Mutating an antibody Fv against a DUF1398 protein

The target was a DUF1398 domain-containing protein from Streptomyces: MRQAGVTRCRMAVPANAFLYLTEHGDVVVQGEPLVTGFALAPQFDEAALIAALRADQAGETTFPEFVRGCWDAGIVWYDVDTAARTCTYYGAGGDSYTENYPTVTLP

The starting Fv, numbered sequentially along each chain, was: VH: EVQLVQSGAEVKKPGESLKISCKGSGYDFTNYRIGWVRQMPGKGLEWMGIIYLEYDLIRYSPSFQGQVTISADKSITTAYLQWSSLKASDTAMYYCAREPPGGSEYSSFLWGQGTLVTVSS VL: DIVMTQTPLSSPVTLGQPASISCRSSQSVLDRLGFIQLSWLQQRPGQPPRLLIYEVSNRASGVPDRFSGSGAGTDFTLKISRVEAEDVGVYYCMQSSNGRTTFGGGTKVEIK

Here is the predicted structure of the unmutated complex.
Amino acid sequence: MRQAGVTRCRMAVPANAFLYLTEHGDVVVQGEPLVTGFALAPQFDEAALIAALRADQAGETTFPEFVRGCWDAGIVWYDVDTAARTCTYYGAGGDSYTENYPTVTLP
Amino acid sequence: EVQLVQSGAEVKKPGESLKISCKGSGYDFTNYRIGWVRQMPGKGLEWMGIIYLEYDLIRYSPSFQGQVTISADKSITTAYLQWSSLKASDTAMYYCAREPPGGSEYSSFLWGQGTLVTVSS
Amino acid sequence: DIVMTQTPLSSPVTLGQPASISCRSSQSVLDRLGFIQLSWLQQRPGQPPRLLIYEVSNRASGVPDRFSGSGAGTDFTLKISRVEAEDVGVYYCMQSSNGRTTFGGGTKVEIK
């Protein structure tokens, strides 16, 4: 990702699609949509989001299950900033939650 | 500086118990995970299981569930792999590996040097 | 679990000639941050494995540029552009998406 010039990407939760910002224009990686048609996002629920994050980090859920957990927590998209090493999760009403992800300590 | 150091080689008889160790140093031990990997003589790598030190959770591969015990002592930054009753088929090299926490941008392992376990009558 | 299928099982190669190793995953190895968690390990005879390539195409520190990784979706390739004697060993692909690690069966590279 970084070697390809990607500095940020957005995950569109109901569409299940990654949008990568590259120096050659934006690239989409489309998964199986979670929601088709028009649907209202649930209420933003930070505790539910944190539970979904913890389950993912512990290897308890698959990626499709994580995406479902995000939607059920009211997340409509999240942004990954590879320079800042942050991931920010947004609700439809303007609420957000930011996680920092660590650099791996290599030998 | 950052390293995993495993206990020395073991020669055992069937039916004996064994506990081997993996000491991590040069990093914040509880922020990472320790996995165990078996390599039977002349064979490939097999993931045995993992301890999620940040959550105090242990997960086993289905093939190893009930066959071994994974544990850790955070106070001495050491993970363990343990058998209650060894079999000749347990003869193998055993590696510990540090896995990055979930959500990390790297999928890299830091590998221990290995512990050779030989079980023979 | 995600099954990783490697081909070939053995790759005898003339010194200075290229080698190519294929790895296929049974499902996506994309993590929640959009990283493709596909790595290659090198195990020289009598040594523990070491990280060679991470996130499909990134060389680990100290890995010579004759090693390159590529791939997309579920199909990945490790290439050695000019095999040297020190490259003898077994190469494994590995995935660690969502903390669930699985390995390919390995490919033995040897000089013929």

All structures and binding outcomes described here were computed predictions, not measurements.

The model estimated that the first candidate, heavy-chain S104W/light-chain D31L, diminished binding. Heavy-chain Ser104 had only grazed the target, whereas tryptophan packed against target Val80, Thr82, Arg85 and Tyr101. The leucine merely brushed target Phe18. Hydrogen bonds to target Thr105 and Gln3 disappeared elsewhere, perhaps outweighing the new packing. The starting sequence remained the working design.

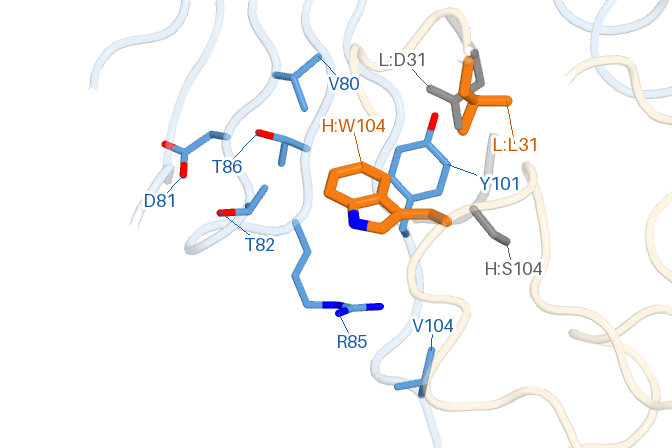
Heavy-chain S104W/light-chain D31L with target Val80, Thr82, Arg85 and Tyr101, old side chains in gray, new ones in orange and target residues in blue. Dashes in these pictures mark polar contacts in a single prediction; the text follows the consensus of the predictions, so the two can differ.

In the heavy-chain R33V/light-chain N98D candidate, the predicted interaction was greatly weakened, and no reliable complex emerged. Valine could not replace the arginine's hydrogen bond to the backbone of target Gln57, and the new aspartate may have been repelled by nearby target Asp56.

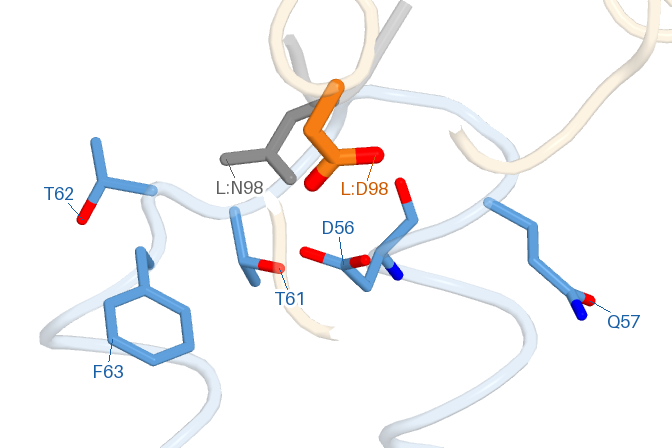
Light-chain N98D with target Asp56, Gln57 and Thr61.

When heavy-chain N31D/light-chain D31N was introduced, predicted binding improved, and this became the working design. Neither position made firm contact before or after, so their own contacts did not explain the gain. Elsewhere, light-chain Tyr54 reached target Leu106 and light-chain Glu55 engaged target Met1, suggesting an indirect effect.

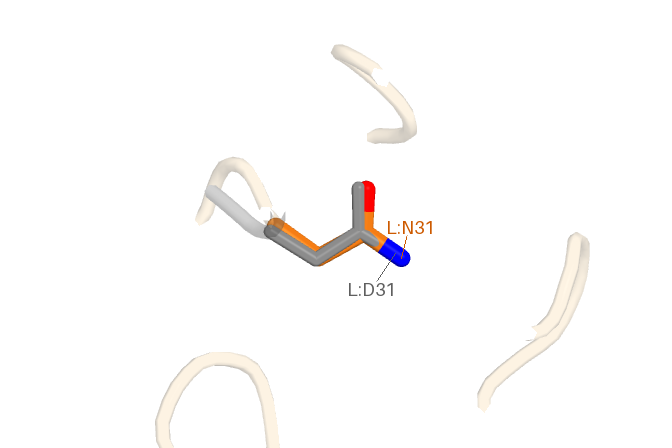
The light-chain D31N mutation in close-up.

According to the model, heavy-chain E105I/light-chain G34F likely diminished binding sharply. The glutamate had rested against target Tyr101, and the glycine backbone had hydrogen-bonded to target Tyr20. The candidate could not be placed with confidence, possibly because a ring did not fit where glycine had been.

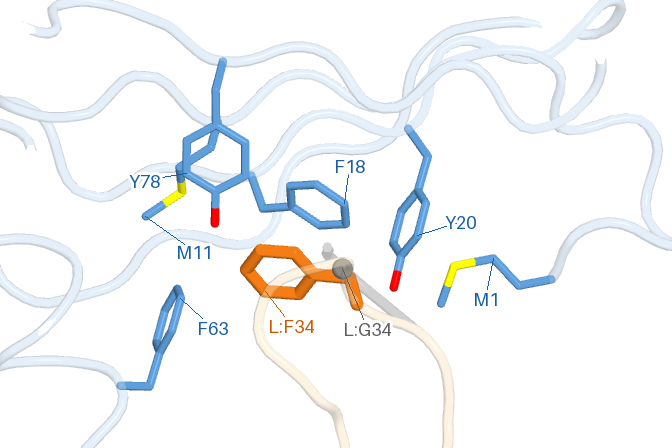
Light-chain G34F with target Phe18, Tyr20 and Tyr78.

The takeaway for heavy-chain Y55G/light-chain G34Y was that predicted binding deteriorated severely, leaving no dependable structure. Removing heavy-chain Tyr55 sacrificed a ring that lay against target Gln57 and Ala58 and hydrogen-bonded to the former. The new light-chain tyrosine may also have crowded target Tyr20.

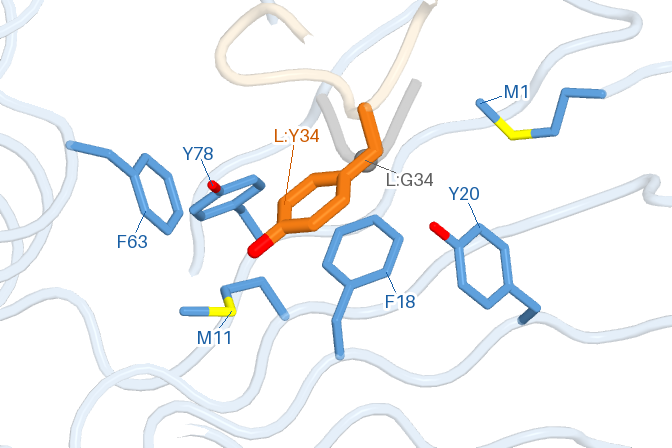
Light-chain G34Y with target Phe18, Tyr20 and Phe63.

Heavy-chain G102L/light-chain L30W amounted to a downgrade in predicted binding. The new leucine packed against target Asp56 and Gln57, where glycine had made little contact. Tryptophan kept the old contact with target Phe18 and added Val29 and Phe63. More packing thus did not mean a better design, and the contacts offered no clear reason.

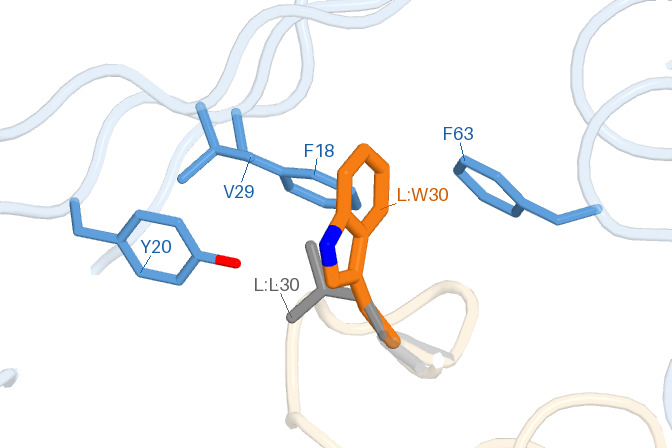
Light-chain L30W with target Phe18, Val29 and Phe63.

The model estimated that heavy-chain G102P/light-chain R32Y boosted binding, and both mutations were carried forward. The arginine had formed salt bridges with target Asp56 and Glu99 while lying among hydrophobic Leu53, Phe63 and Phe66. Tyrosine gave up the bridges, kept that hydrophobic packing and hydrogen-bonded to target Gln57. An aromatic ring may have suited the pocket better, while the proline, which hardly touched the target, may have stiffened its loop.

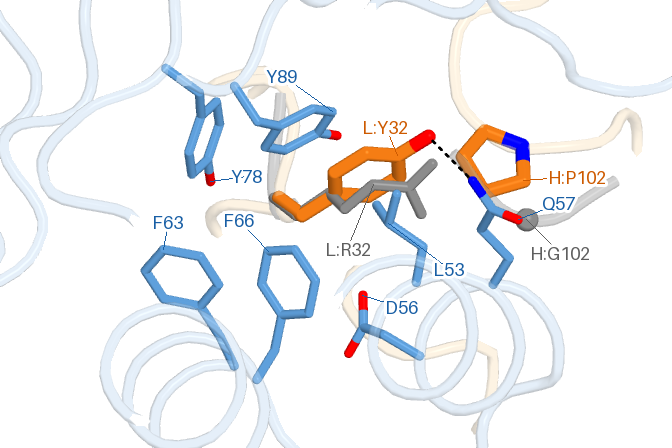
Heavy-chain G102P/light-chain R32Y with target Leu53, Gln57, Phe63 and Phe66.

In the light-chain Y32R/F35L candidate, the modelled interaction was weakened. Arginine recovered both salt bridges but lost tyrosine's contacts with target Gln57, while leucine packed against target Arg2, which phenylalanine had only skimmed. Restoring the charge pairs was apparently not enough.

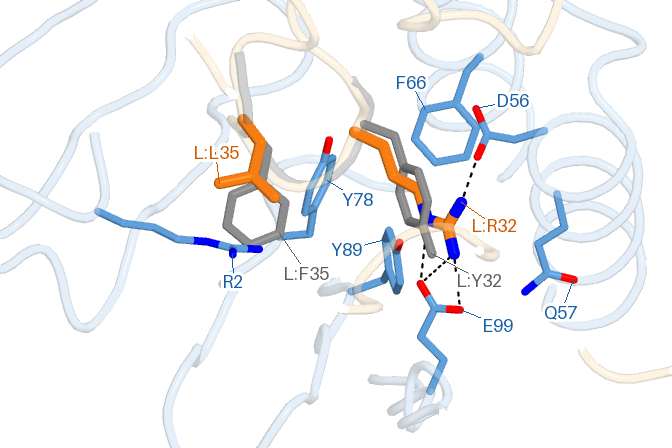
Light-chain Y32R/F35L with target Arg2, Asp56, Gln57 and Glu99.

With heavy-chain L57F and light-chain L30T/L33W introduced, predicted binding fell steeply, and the model found no convincing arrangement. Heavy-chain Leu57 had been peripheral, but light-chain Leu30 had covered target Phe18, and light-chain Leu33 had nestled against target Val80, Cys87 and Tyr101. Threonine may have been too small and polar, or tryptophan too large.

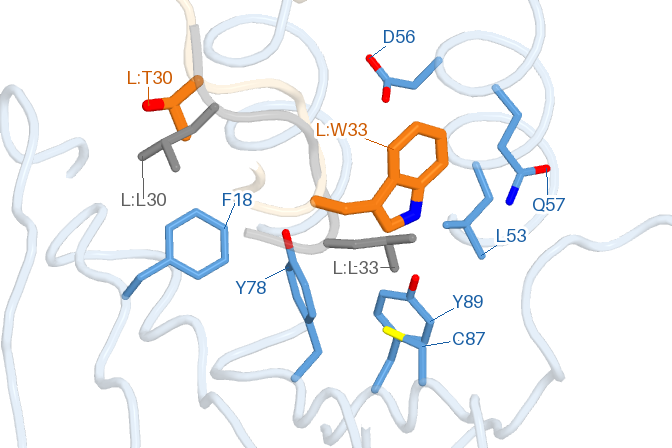
Light-chain L30T/L33W, overlaid on the working design's pose, with target Phe18, Tyr78 and Cys87.

By the model's account, heavy-chain G103F/light-chain G34I likely reduced binding greatly. The heavy-chain glycine had sat near target Tyr101, and the light-chain glycine had bonded to target Tyr20. No trustworthy complex was obtained, but either site may have needed glycine's small size or backbone freedom.

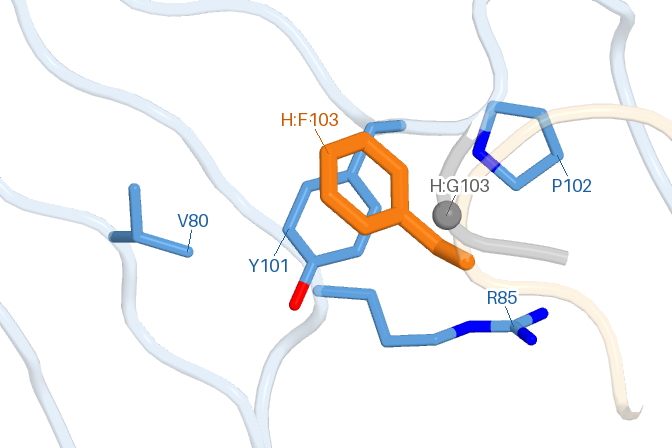
Heavy-chain G103F, overlaid on the working design's pose, with target Val80, Tyr101 and Pro102.

Heavy-chain Y32F/L57A with light-chain Q37L was an upgrade in predicted binding and became the working design. Heavy-chain Tyr32 had by then no steady contact, whereas the less polar phenylalanine packed against target Val104. The alanine stayed marginal, and light-chain position 37 still made no lasting contact. Heavy-chain Pro101 also gained packing with target Thr103 and Val104, so a closer fit along this target loop was plausible, although no single mutation could be credited.

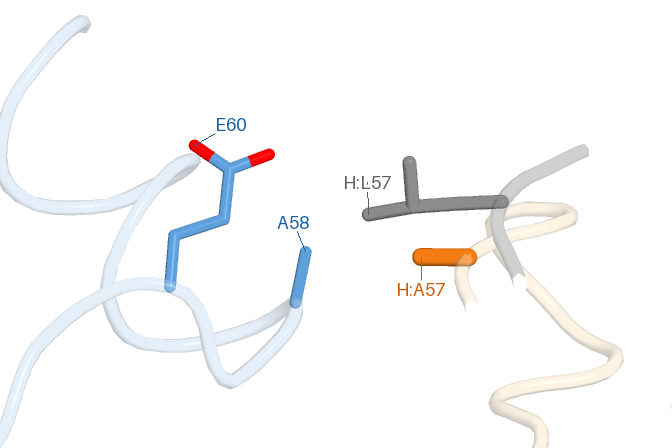
Heavy-chain L57A with target Ala58 and Glu60.

The model estimated that heavy-chain P101D/light-chain F35Y diminished binding substantially. Proline had lain along target Pro102, Thr103 and Val104, but aspartate met Thr105 and Leu106 instead, and the backbone hydrogen bond between heavy-chain Gly103 and target Pro102 vanished. The tyrosine added only glancing contacts, so disturbed pairing of the two loops seemed the likelier cause.

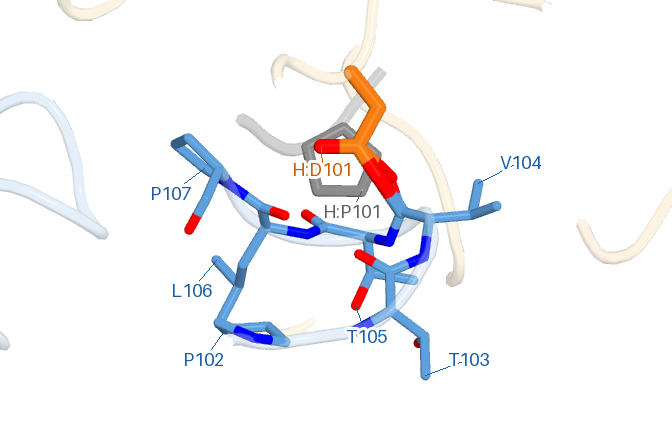
Heavy-chain P101D with target residues Pro102 through Pro107.

In the heavy-chain P102Y/light-chain Y32T candidate, the computed interaction was much weaker. Heavy-chain position 102 exchanged target Pro102 for Gln57, and the neighboring backbone hydrogen bond was again lost. Threonine still touched target Phe63 and Phe66 and bonded to Asp56 instead of Gln57, but probably filled the pocket less completely.

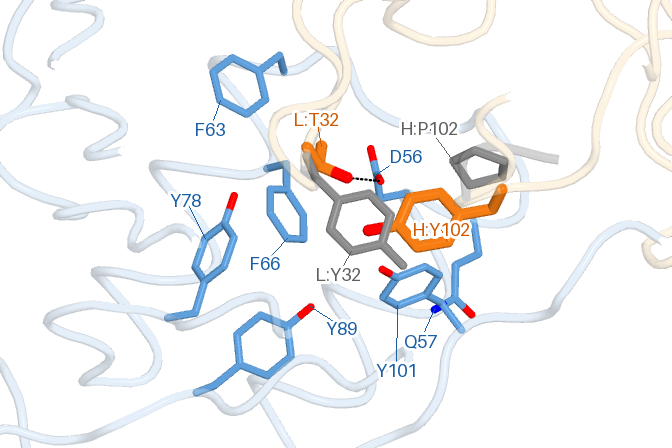
Heavy-chain P102Y/light-chain Y32T with target Asp56, Gln57, Phe63 and Phe66.

Once heavy-chain P102I/light-chain N31W was introduced, predicted binding dropped sharply, with no well-defined complex. The proline had packed against target Pro102, and the asparagine had lightly touched target Phe18 and Phe63. Lost rigidity or added bulk could have been responsible.

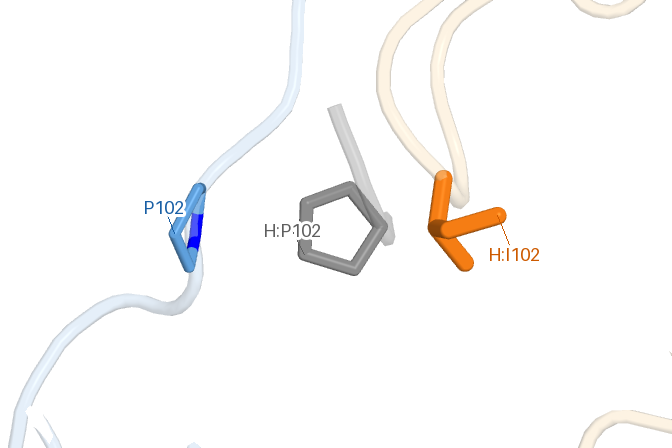
Heavy-chain P102I, overlaid on the working design's pose, with target Pro102.

The model indicated that heavy-chain Y52F/light-chain R100Y likely diminished binding. Phenylalanine preserved the packing against target Ala58 and Gly59. The arginine, however, had hydrogen-bonded to the backbone of target Gly59 and Thr61 and leaned on Thr62, and tyrosine kept none of this. The loss of a long, flexible hydrogen-bond donor was the more plausible explanation.

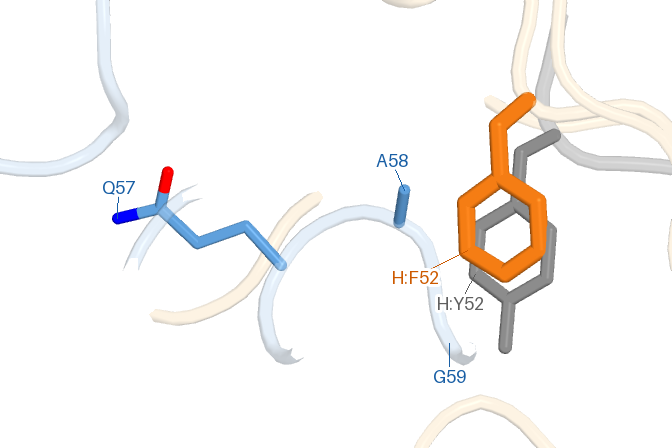
Heavy-chain Y52F with target Gln57, Ala58 and Gly59.

For light-chain L30F/N31M, the takeaway was a severe deterioration in predicted binding. Both mutations enlarged side chains beside target Phe18, which leucine had packed against and asparagine had grazed. Crowding was possible, but the complex was too uncertain to show it.

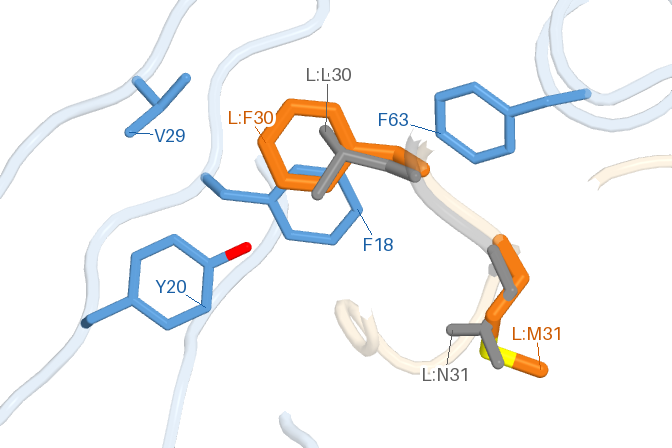
Light-chain L30F/N31M with target Phe18, Val29 and Phe63.

Heavy-chain Y52I/S107E with light-chain Y32R represented a downgrade in modelled binding. Isoleucine kept target Ala58 but lost Gly59, and glutamate gave up serine's faint contact with target Leu106. Arginine again traded the hydrogen bond to target Gln57 for salt bridges, while packing on target Pro102 and Thr103 thinned elsewhere.

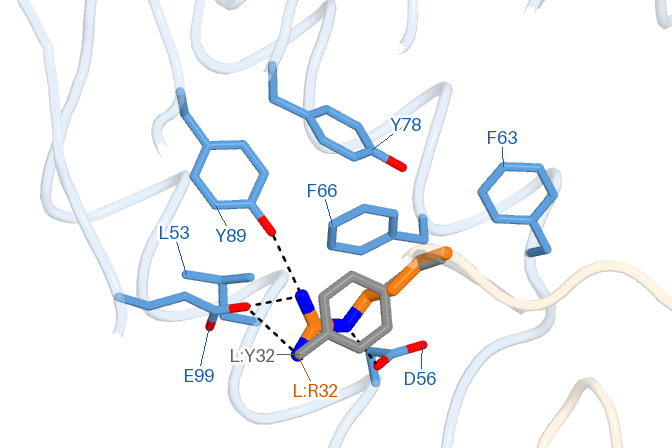
Light-chain Y32R with target Asp56, Phe63, Phe66 and Glu99.

The model estimated that heavy-chain G103T/light-chain L30V diminished binding greatly. Valine still reached target Phe18. Threonine packed against target Tyr101 but lost the glycine backbone's hydrogen bonds to target Pro102 and Thr103, suggesting that a side chain here prevented the loops from pairing closely.

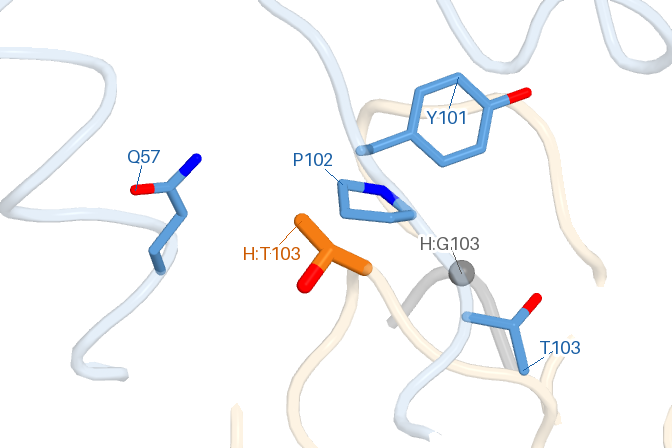
Heavy-chain G103T with target Tyr101, Pro102 and Thr103.

The best design carried heavy-chain N31D/Y32F/L57A/G102P and light-chain D31N/R32Y/Q37L. It had a confidently modelled interface and was predicted to bind far better than the start. Its sequence was: VH: EVQLVQSGAEVKKPGESLKISCKGSGYDFTDFRIGWVRQMPGKGLEWMGIIYLEYDAIRYSPSFQGQVTISADKSITTAYLQWSSLKASDTAMYYCAREPPPGSEYSSFLWGQGTLVTVSS VL: DIVMTQTPLSSPVTLGQPASISCRSSQSVLNYLGFILLSWLQQRPGQPPRLLIYEVSNRASGVPDRFSGSGAGTDFTLKISRVEAEDVGVYYCMQSSNGRTTFGGGTKVEIK

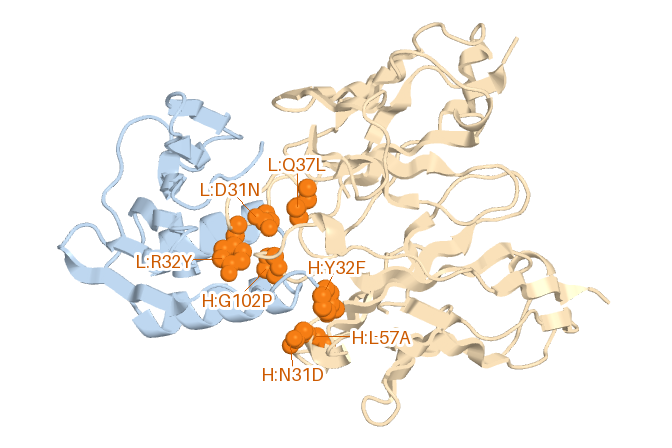
The final complex, with the target in pale blue, the binder in pale orange and side chains that differ from the start as orange spheres.

The predictions favored a light chain that fitted the target's hydrophobic surface without added bulk. Light-chain Tyr32 supplied a ring against target Phe63 and Phe66 and a hydrogen bond to Gln57. Around it, light-chain Leu30 met target Phe18, light-chain Leu33 met target Val80 and Tyr101, and light-chain Gly34 bonded to target Tyr20. Along target Pro102 to Val104, the favored partners were heavy-chain Pro101, Pro102 and Gly103, offering compact rings and an accessible backbone, together with nonpolar heavy-chain Phe32. Target residues Gln57 to Thr61 were best served by aromatic rings at heavy-chain positions 52 and 55, and by backbone-binding arginines at heavy-chain positions 33 and 59 and light-chain position 100.

The predictions disfavored replacing light-chain Gly34 or heavy-chain Gly103, resizing the two light-chain leucines, removing either heavy-chain proline, placing large hydrophobic residues at light-chain position 31, and trading light-chain Tyr32 for salt bridges. Because every candidate combined mutations, these preferences for individual positions remained inferences.